# Swapping residues in a nanobody against a *Cloeon dipterum* lectin domain

The target is a C-type lectin domain-containing protein from *Cloeon dipterum*.

Target sequence: MRILLVALFLGIVSADADTNLIVSQLAKKLQCEPNPLNLTTLANGKKYFFSAFEVDWYEARRFCESNKMQLAAPKTVEELALFFEETKKVTSPEASWWVWAMAASAGGRESGEFWWGDGEVLAQNSALWSGGDPNDAKKGKNVCVYVNNQANEKLRDYSCAEIQRFICQLPEYCY

Starting nanobody, numbered sequentially: QVQLVESGGGLVQPGRSLRLSCAASGYDFEDYRMAWYRQAPGKQRELVASIKGDGIIGYADSVKGRFTISRDNGKNTVYLQMNSLKPEDTAVYYCNVASPRYWGQGTQVTVSS

The two are predicted to dock like this:
Amino acid sequence: MRILLVALFLGIVSADADTNLIVSQLAKKLQCEPNPLNLTTLANGKKYFFSAFEVDWYEARRFCESNKMQLAAPKTVEELALFFEETKKVTSPEASWWVWAMAASAGGRESGEFWWGDGEVLAQNSALWSGGDPNDAKKGKNVCVYVNNQANEKLRDYSCAEIQRFICQLPEYCY
Amino acid sequence: QVQLVESGGGLVQPGRSLRLSCAASGYDFEDYRMAWYRQAPGKQRELVASIKGDGIIGYADSVKGRFTISRDNGKNTVYLQMNSLKPEDTAVYYCNVASPRYWGQGTQVTVSS
């Protein structure tokens, strides 16, 4: 592995597509494994970091990215249920985790539209939302999305400036 | 300059009620989670209840069903209604905001016959 990878990166790589694919897969493996964080594998086979400390949403995003991960994007009811089962293990009276979605009010525009970090729309009428959520985004303030260990297997929204725990996931290309 | 000022503590008999208040200033109150903590003599400070501006509430098991946290975002005030008080509720009660991190000076609650 190390000798082969070094030889490939030192310019022994041929121009053919098979060799370039092998180099790309090896670079991906090195970037995705090992991860310095203590990751939890859930029943969907995906690996996550469930933080035990609290930061605001922006710091949470930076933390995930600086560890070769991204904030988690639980886009399905099934993934949210897995998150709820894991977060229920935390016995604090209330604990919340940031995820990778927000409604930005950039430019003073209040949109009320939520987006996942990859640019996919998170519809206001999505079944992923807890009842009564999302609340309308405030003008001039960003609103971020989180999950909670008490209520239900649903998304909730709140001020991005609040400190909360957070969930990272490996990027899609690591699978 | 964030300020948190607690009030409403006192000496009461077991089974009675008290209502604590915490007046907050110097930050955007509704954007941040507020909490009540307490510290009994010889014990570590413990979370009693928390409330976010969006209405999400958490209670310590020892107070569920007896204590109610609430907030009035228009008055920048958080409350703790403490019913059916017991001697083990005796503590200094602190109002807290976690970010920006500030503590009030605390208010003494003593439950004794």

Every structure and outcome here is computationally predicted, and none has been measured.

## 1. What does R33->M do?

The binder's R33, in CDR1, forms a salt bridge with target E54 and backbone-mediated hydrogen bonds with target E162 and I163. The swap ranks far lower than the starting design, with no reliable pose. Methionine keeps much of arginine's length but drops the charge, which probably matters beside these acidic residues.

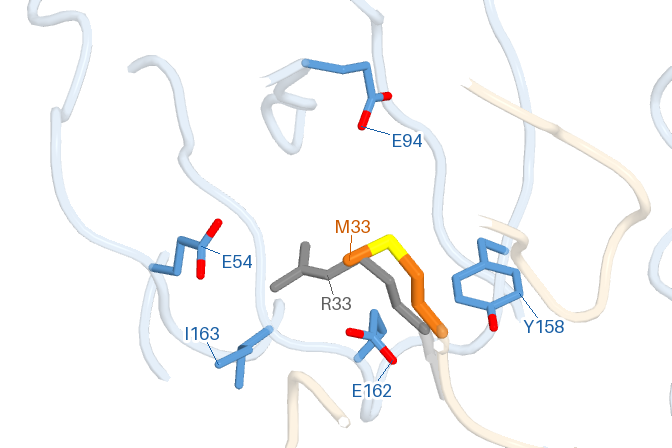
R33->M near target E54, E162 and I163, with the old side chain gray, the new one orange and target residues blue. Each close-up shows one of several predicted models, with close polar atoms joined by dashes; the description keeps to bonds found in a majority of the models.

## 2. How does G53->D fare?

In CDR2, G53 hydrogen-bonds through its backbone to target Y158. Aspartate is predicted to impair binding severely, and the model cannot place the nanobody with confidence. This close approach may depend on glycine's small size or backbone freedom.

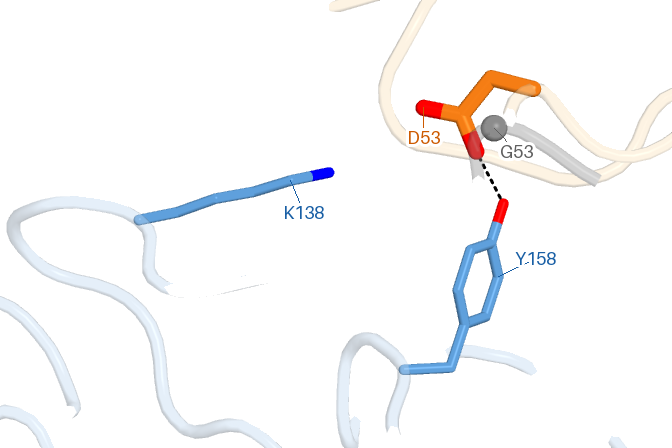
G53->D beside target K138 and Y158.

## 3. What about Y32->T with G53->V?

Both binder residues make backbone hydrogen bonds to target Y158, and Y32 also rests against target A161 and E162. The pair comes out far behind in the prediction, without a dependable pose. Lost aromatic packing or crowding at position 53 could each be responsible.

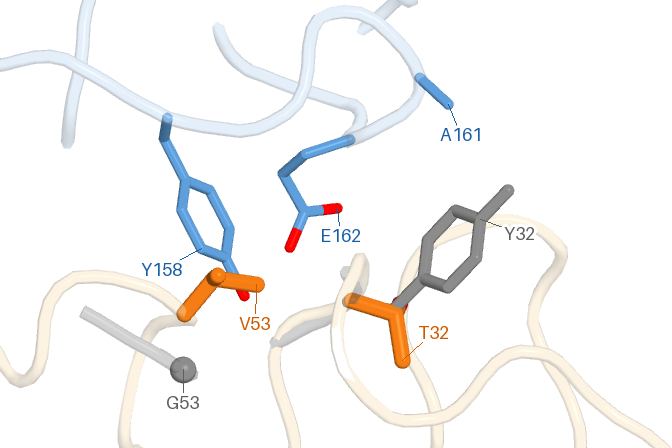
Y32->T and G53->V overlaid on the incumbent's pose, with target Y158, A161 and E162.

## 4. What follows from D54->V?

The binder's D54, in CDR2, hydrogen-bonds to target Y146 and lies against target Y158. This design ranks higher and becomes the incumbent.

Valine makes no consistent target contact, but other binder residues gain some: R33 against target E162, K52 against target Y146, and a backbone hydrogen bond from I57 to target Q150. The loop may settle differently, or removing a negative charge near target D157 may help.

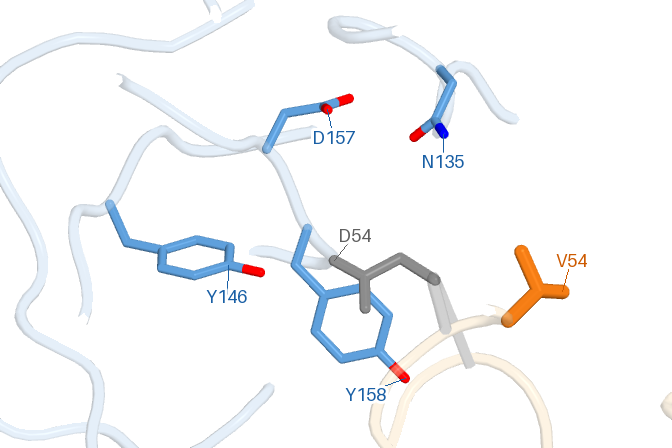
D54->V among target N135, Y146, D157 and Y158.

## 5. How do D31->S and R33->S do together?

In CDR1, D31 forms salt bridges with target K138 and K141 and lies against K141 and S159. R33 engages target E54, E162 and I163. The result is a large predicted loss, with no convincing pose. Serine can replace neither charge, though the two swaps' effects cannot be separated.

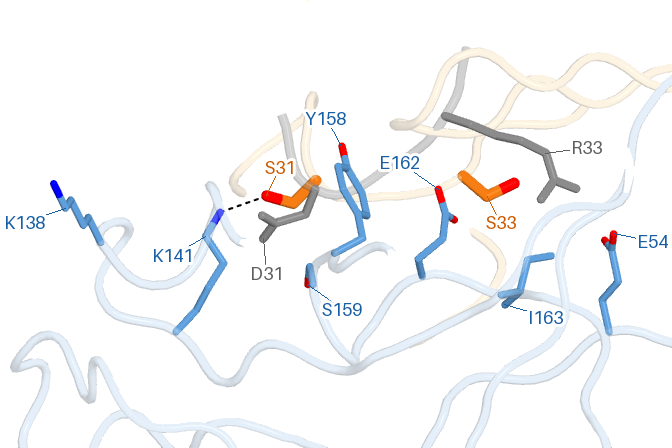
D31->S and R33->S with target E54, K138, K141 and E162.

## 6. What does D31->P change?

This swap replaces only the binder aspartate that pairs with target K138 and K141. It is predicted to destabilize the complex greatly, leaving the pose uncertain. Proline removes the charge and constrains the backbone, and either could disrupt CDR1.

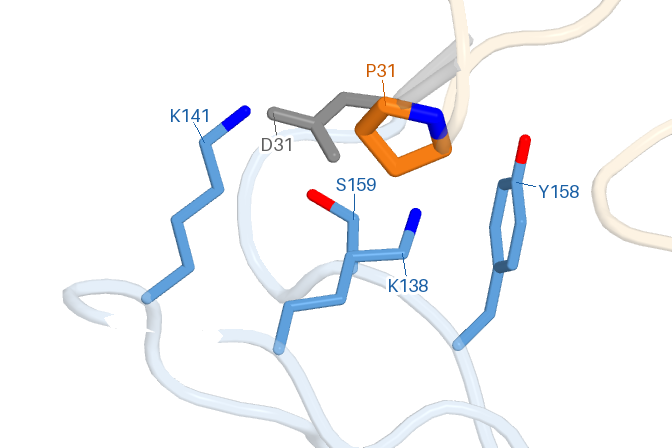
D31->P overlaid on the incumbent's pose, near target K138, K141 and S159.

## 7. Where does V54->N land?

The incumbent's V54 has no lasting contact with the target. With asparagine, the design ranks lower.

N54 hydrogen-bonds to target Y146 and meets target Y158, as aspartate did, while the contacts that binder R33, K52 and I57 gained in design 4 disappear. The local bond seems to come at a cost elsewhere. Since asparagine is neutral, charge removal alone is unlikely to explain valine's advantage.

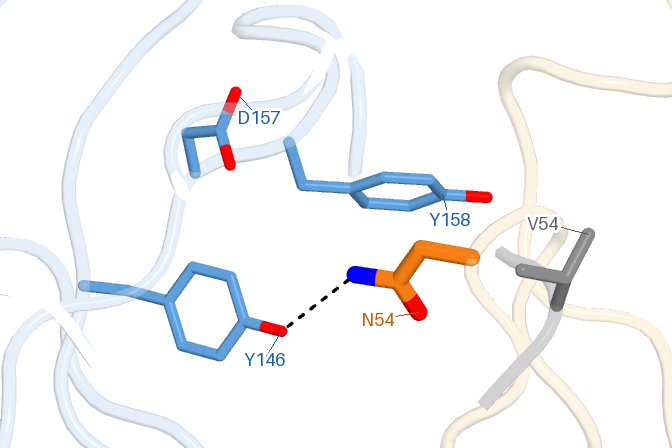
V54->N beside target Y146, D157 and Y158.

## 8. What happens with A98->G?

A98, in CDR3, sits against target I163. Glycine comes out far behind in the prediction, and no trustworthy pose emerges. Deleting the methyl group probably removes a useful hydrophobic contact and may loosen the loop.

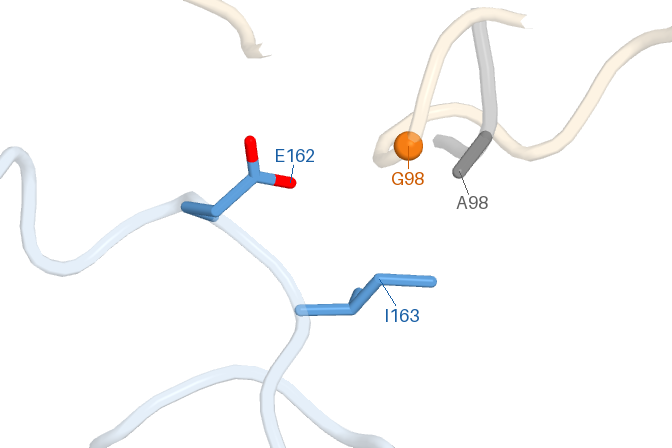
A98->G next to target E162 and I163.

## 9. What is the effect of R33->Y?

The incumbent's R33 pairs with target E54, hydrogen-bonds with target E162 and I163, and also presses against E162. Tyrosine brings a large predicted loss and an unresolved pose. Like methionine, it offers bulk without the positive charge this acidic patch appears to need.

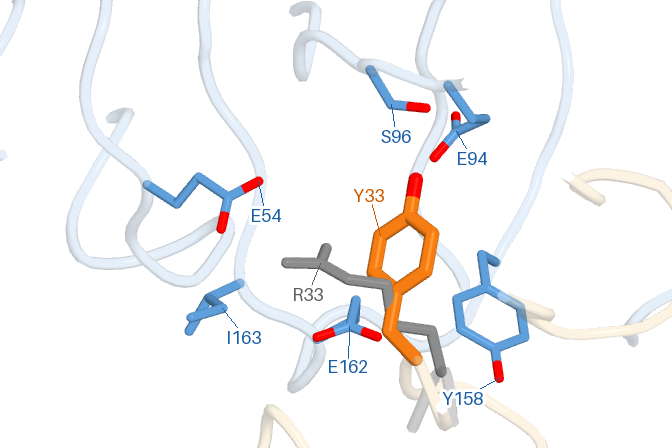
R33->Y overlaid on the incumbent's pose, near target E54, E94, E162 and I163.

## 10. How does S99->F compare?

In CDR3, S99 lies against target I163. Phenylalanine is predicted to impair binding. It still touches I163 but finds no additional partner, so the ring may simply be awkward to accommodate. The contacts alone do not explain the loss.

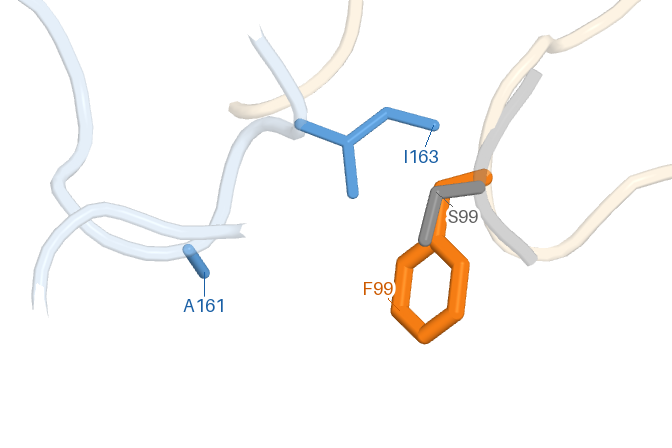
S99->F beside target A161 and I163.

## 11. What comes of E30->M with R33->F?

The incumbent's E30, in CDR1, makes a backbone hydrogen bond to target Y158, while R33 contacts target E54, E162 and I163. This design ranks far lower and cannot be positioned reliably. Given the single swaps at position 33, losing arginine could be enough, so little can be said about M30.

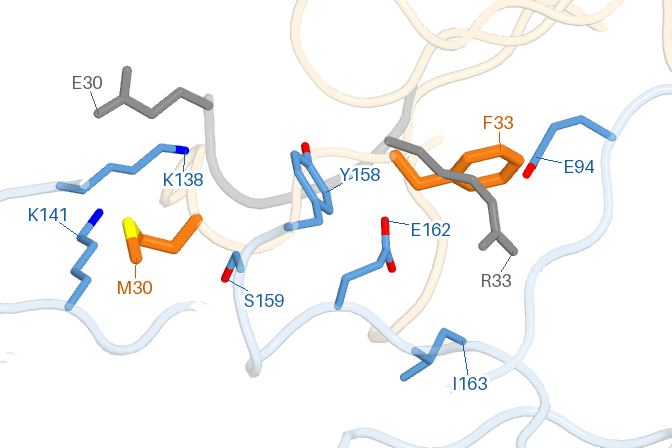
E30->M and R33->F overlaid on the incumbent's pose, with target K138, Y158, E162 and I163.

## 12. What about K52->G with G58->K?

In CDR2, K52 forms a salt bridge with target E94, hydrogen-bonds to target S96 and Q164, and lies along target Y146 and Y158. G58 only grazes target P93, E94 and Q150.

The pair is predicted to destabilize the complex severely, with no credible pose. A lysine at 58 probably cannot replace the network around 52, and it may also cause crowding of its own.

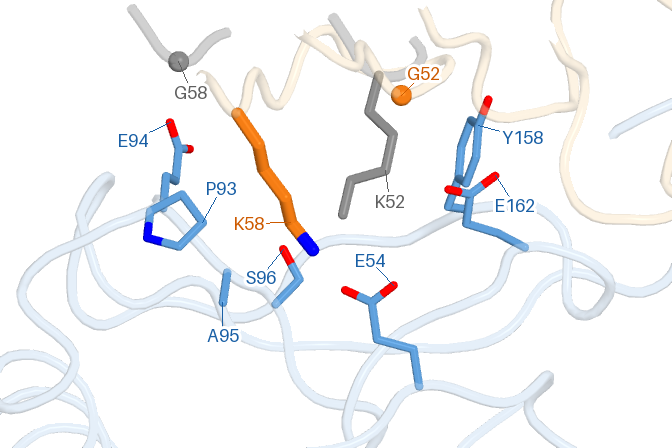
K52->G and G58->K near target P93, E94, S96 and Y158.

## 13. How does S99->G fare?

This swap removes the binder serine side chain that touches target I163. It is predicted to improve binding, and the design becomes the incumbent.

G99 makes a backbone hydrogen bond to target E162. Binder R101 now lies against target I163 and hydrogen-bonds to the backbone of target E54, while binder R33 gives up its packing against E162 and its bond to I163. Glycine probably lets CDR3 settle into a fit that serine and phenylalanine hinder.

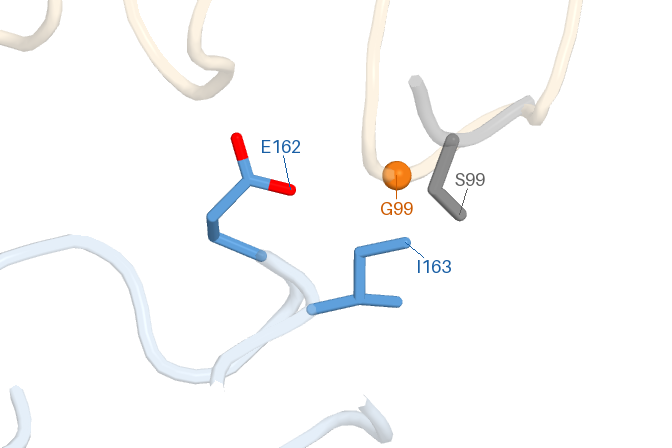
S99->G beside target E162 and I163.

## 14. What does Y32->I do?

The binder's Y32 rests against target A161 and E162, with a backbone hydrogen bond to target Y158. Isoleucine ranks far lower, and its pose is unclear. Hydrophobicity alone seems insufficient: a branched side chain, like the threonine tried earlier, may be a poor substitute for the flat ring.

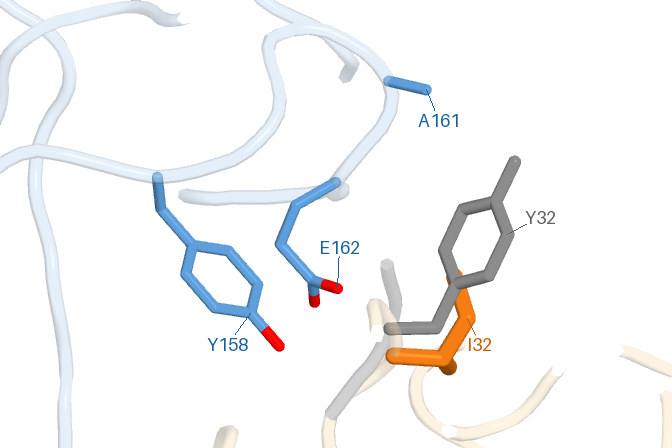
Y32->I with target Y158, A161 and E162.

## 15. What happens when V54->N joins Y59->V?

Both positions are in the binder's CDR2, where V54 has no regular target contact and Y59 just brushes target P93. The pair comes out ahead in the prediction and becomes the incumbent.

N54 hydrogen-bonds to target Y146 and the backbone of target D157, and lies against target Y158. V59 still only skims P93, and binder K52 loses its contact with Y146.

Unlike in design 7, asparagine reaches D157 and binder I57 keeps its bond to target Q150, which may explain the different result. Both V59 and G99 are new since then, so no single swap can take the credit.

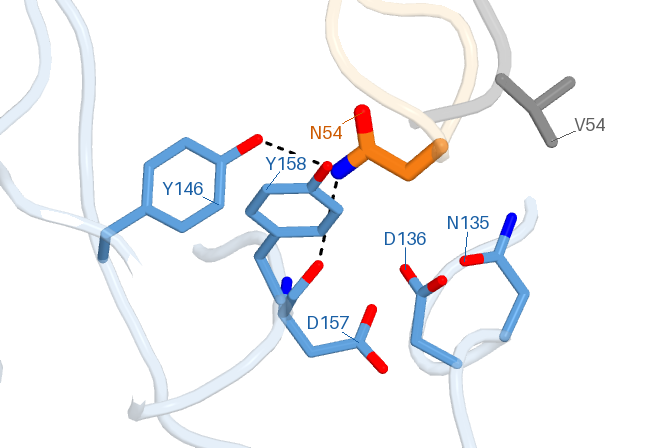
V54->N among target D136, Y146, D157 and Y158.

## 16. Where does A98->P land?

The binder's A98 still sits against target I163. With proline the prediction is essentially unchanged, and the incumbent stays.

P98 keeps the I163 contact. Binder D31 gains a backbone hydrogen bond to target S159, and binder R33 gains packing and a salt bridge with target E162. However, binder G99 and R101 lose the contacts made in design 13. These changes appear to cancel out.

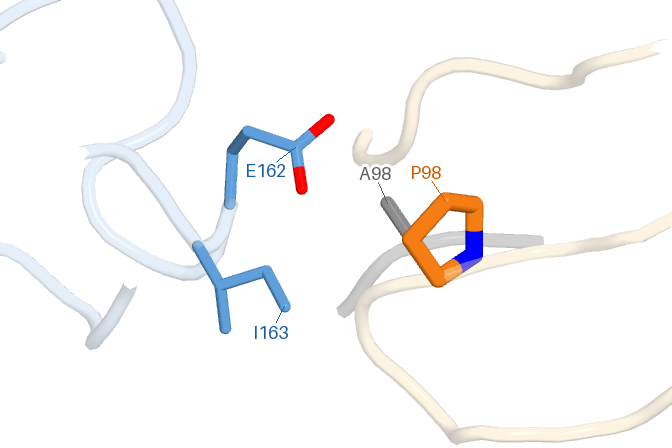
A98->P next to target E162 and I163.

## What does this target want from a binder?

The best overall is design 15, which differs from the start by D54->N, Y59->V and S99->G. It ranks far higher than the start and has a confidently predicted interface.

Final sequence: QVQLVESGGGLVQPGRSLRLSCAASGYDFEDYRMAWYRQAPGKQRELVASIKGNGIIGVADSVKGRFTISRDNGKNTVYLQMNSLKPEDTAVYYCNVAGPRYWGQGTQVTVSS

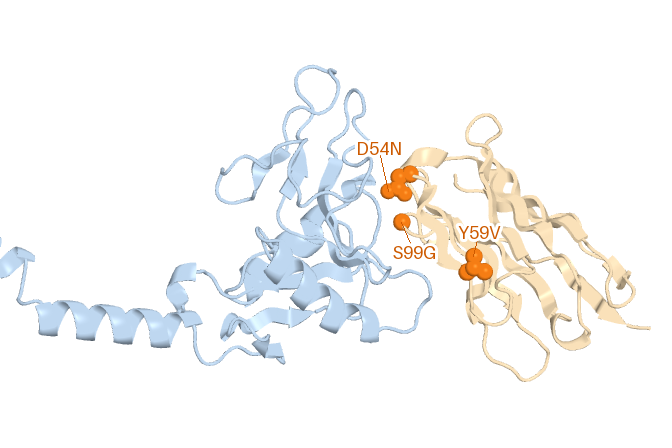
The final complex, with the target pale blue, the binder pale orange and side chains that differ from the start as orange spheres.

The predictions favor matched charges: binder D31 facing target K138 and K141, R33 facing target E54 and, on evidence from a paired swap only, K52 facing target E94. Around target Y158 and its neighbors, they favor the binder's aromatic Y32 and compact G53. Binder position 54 depends on context, with valine preferred at first and asparagine working alongside V59 and G99.

Near target E162 and I163, the predictions favor a small nonpolar side chain at binder position 98, either alanine or proline, and glycine at 99. They argue against removing the charge at 31 or 33, putting a branched residue at 32, adding a side chain at 53, trimming 98 to glycine, or placing a bulky ring at 99.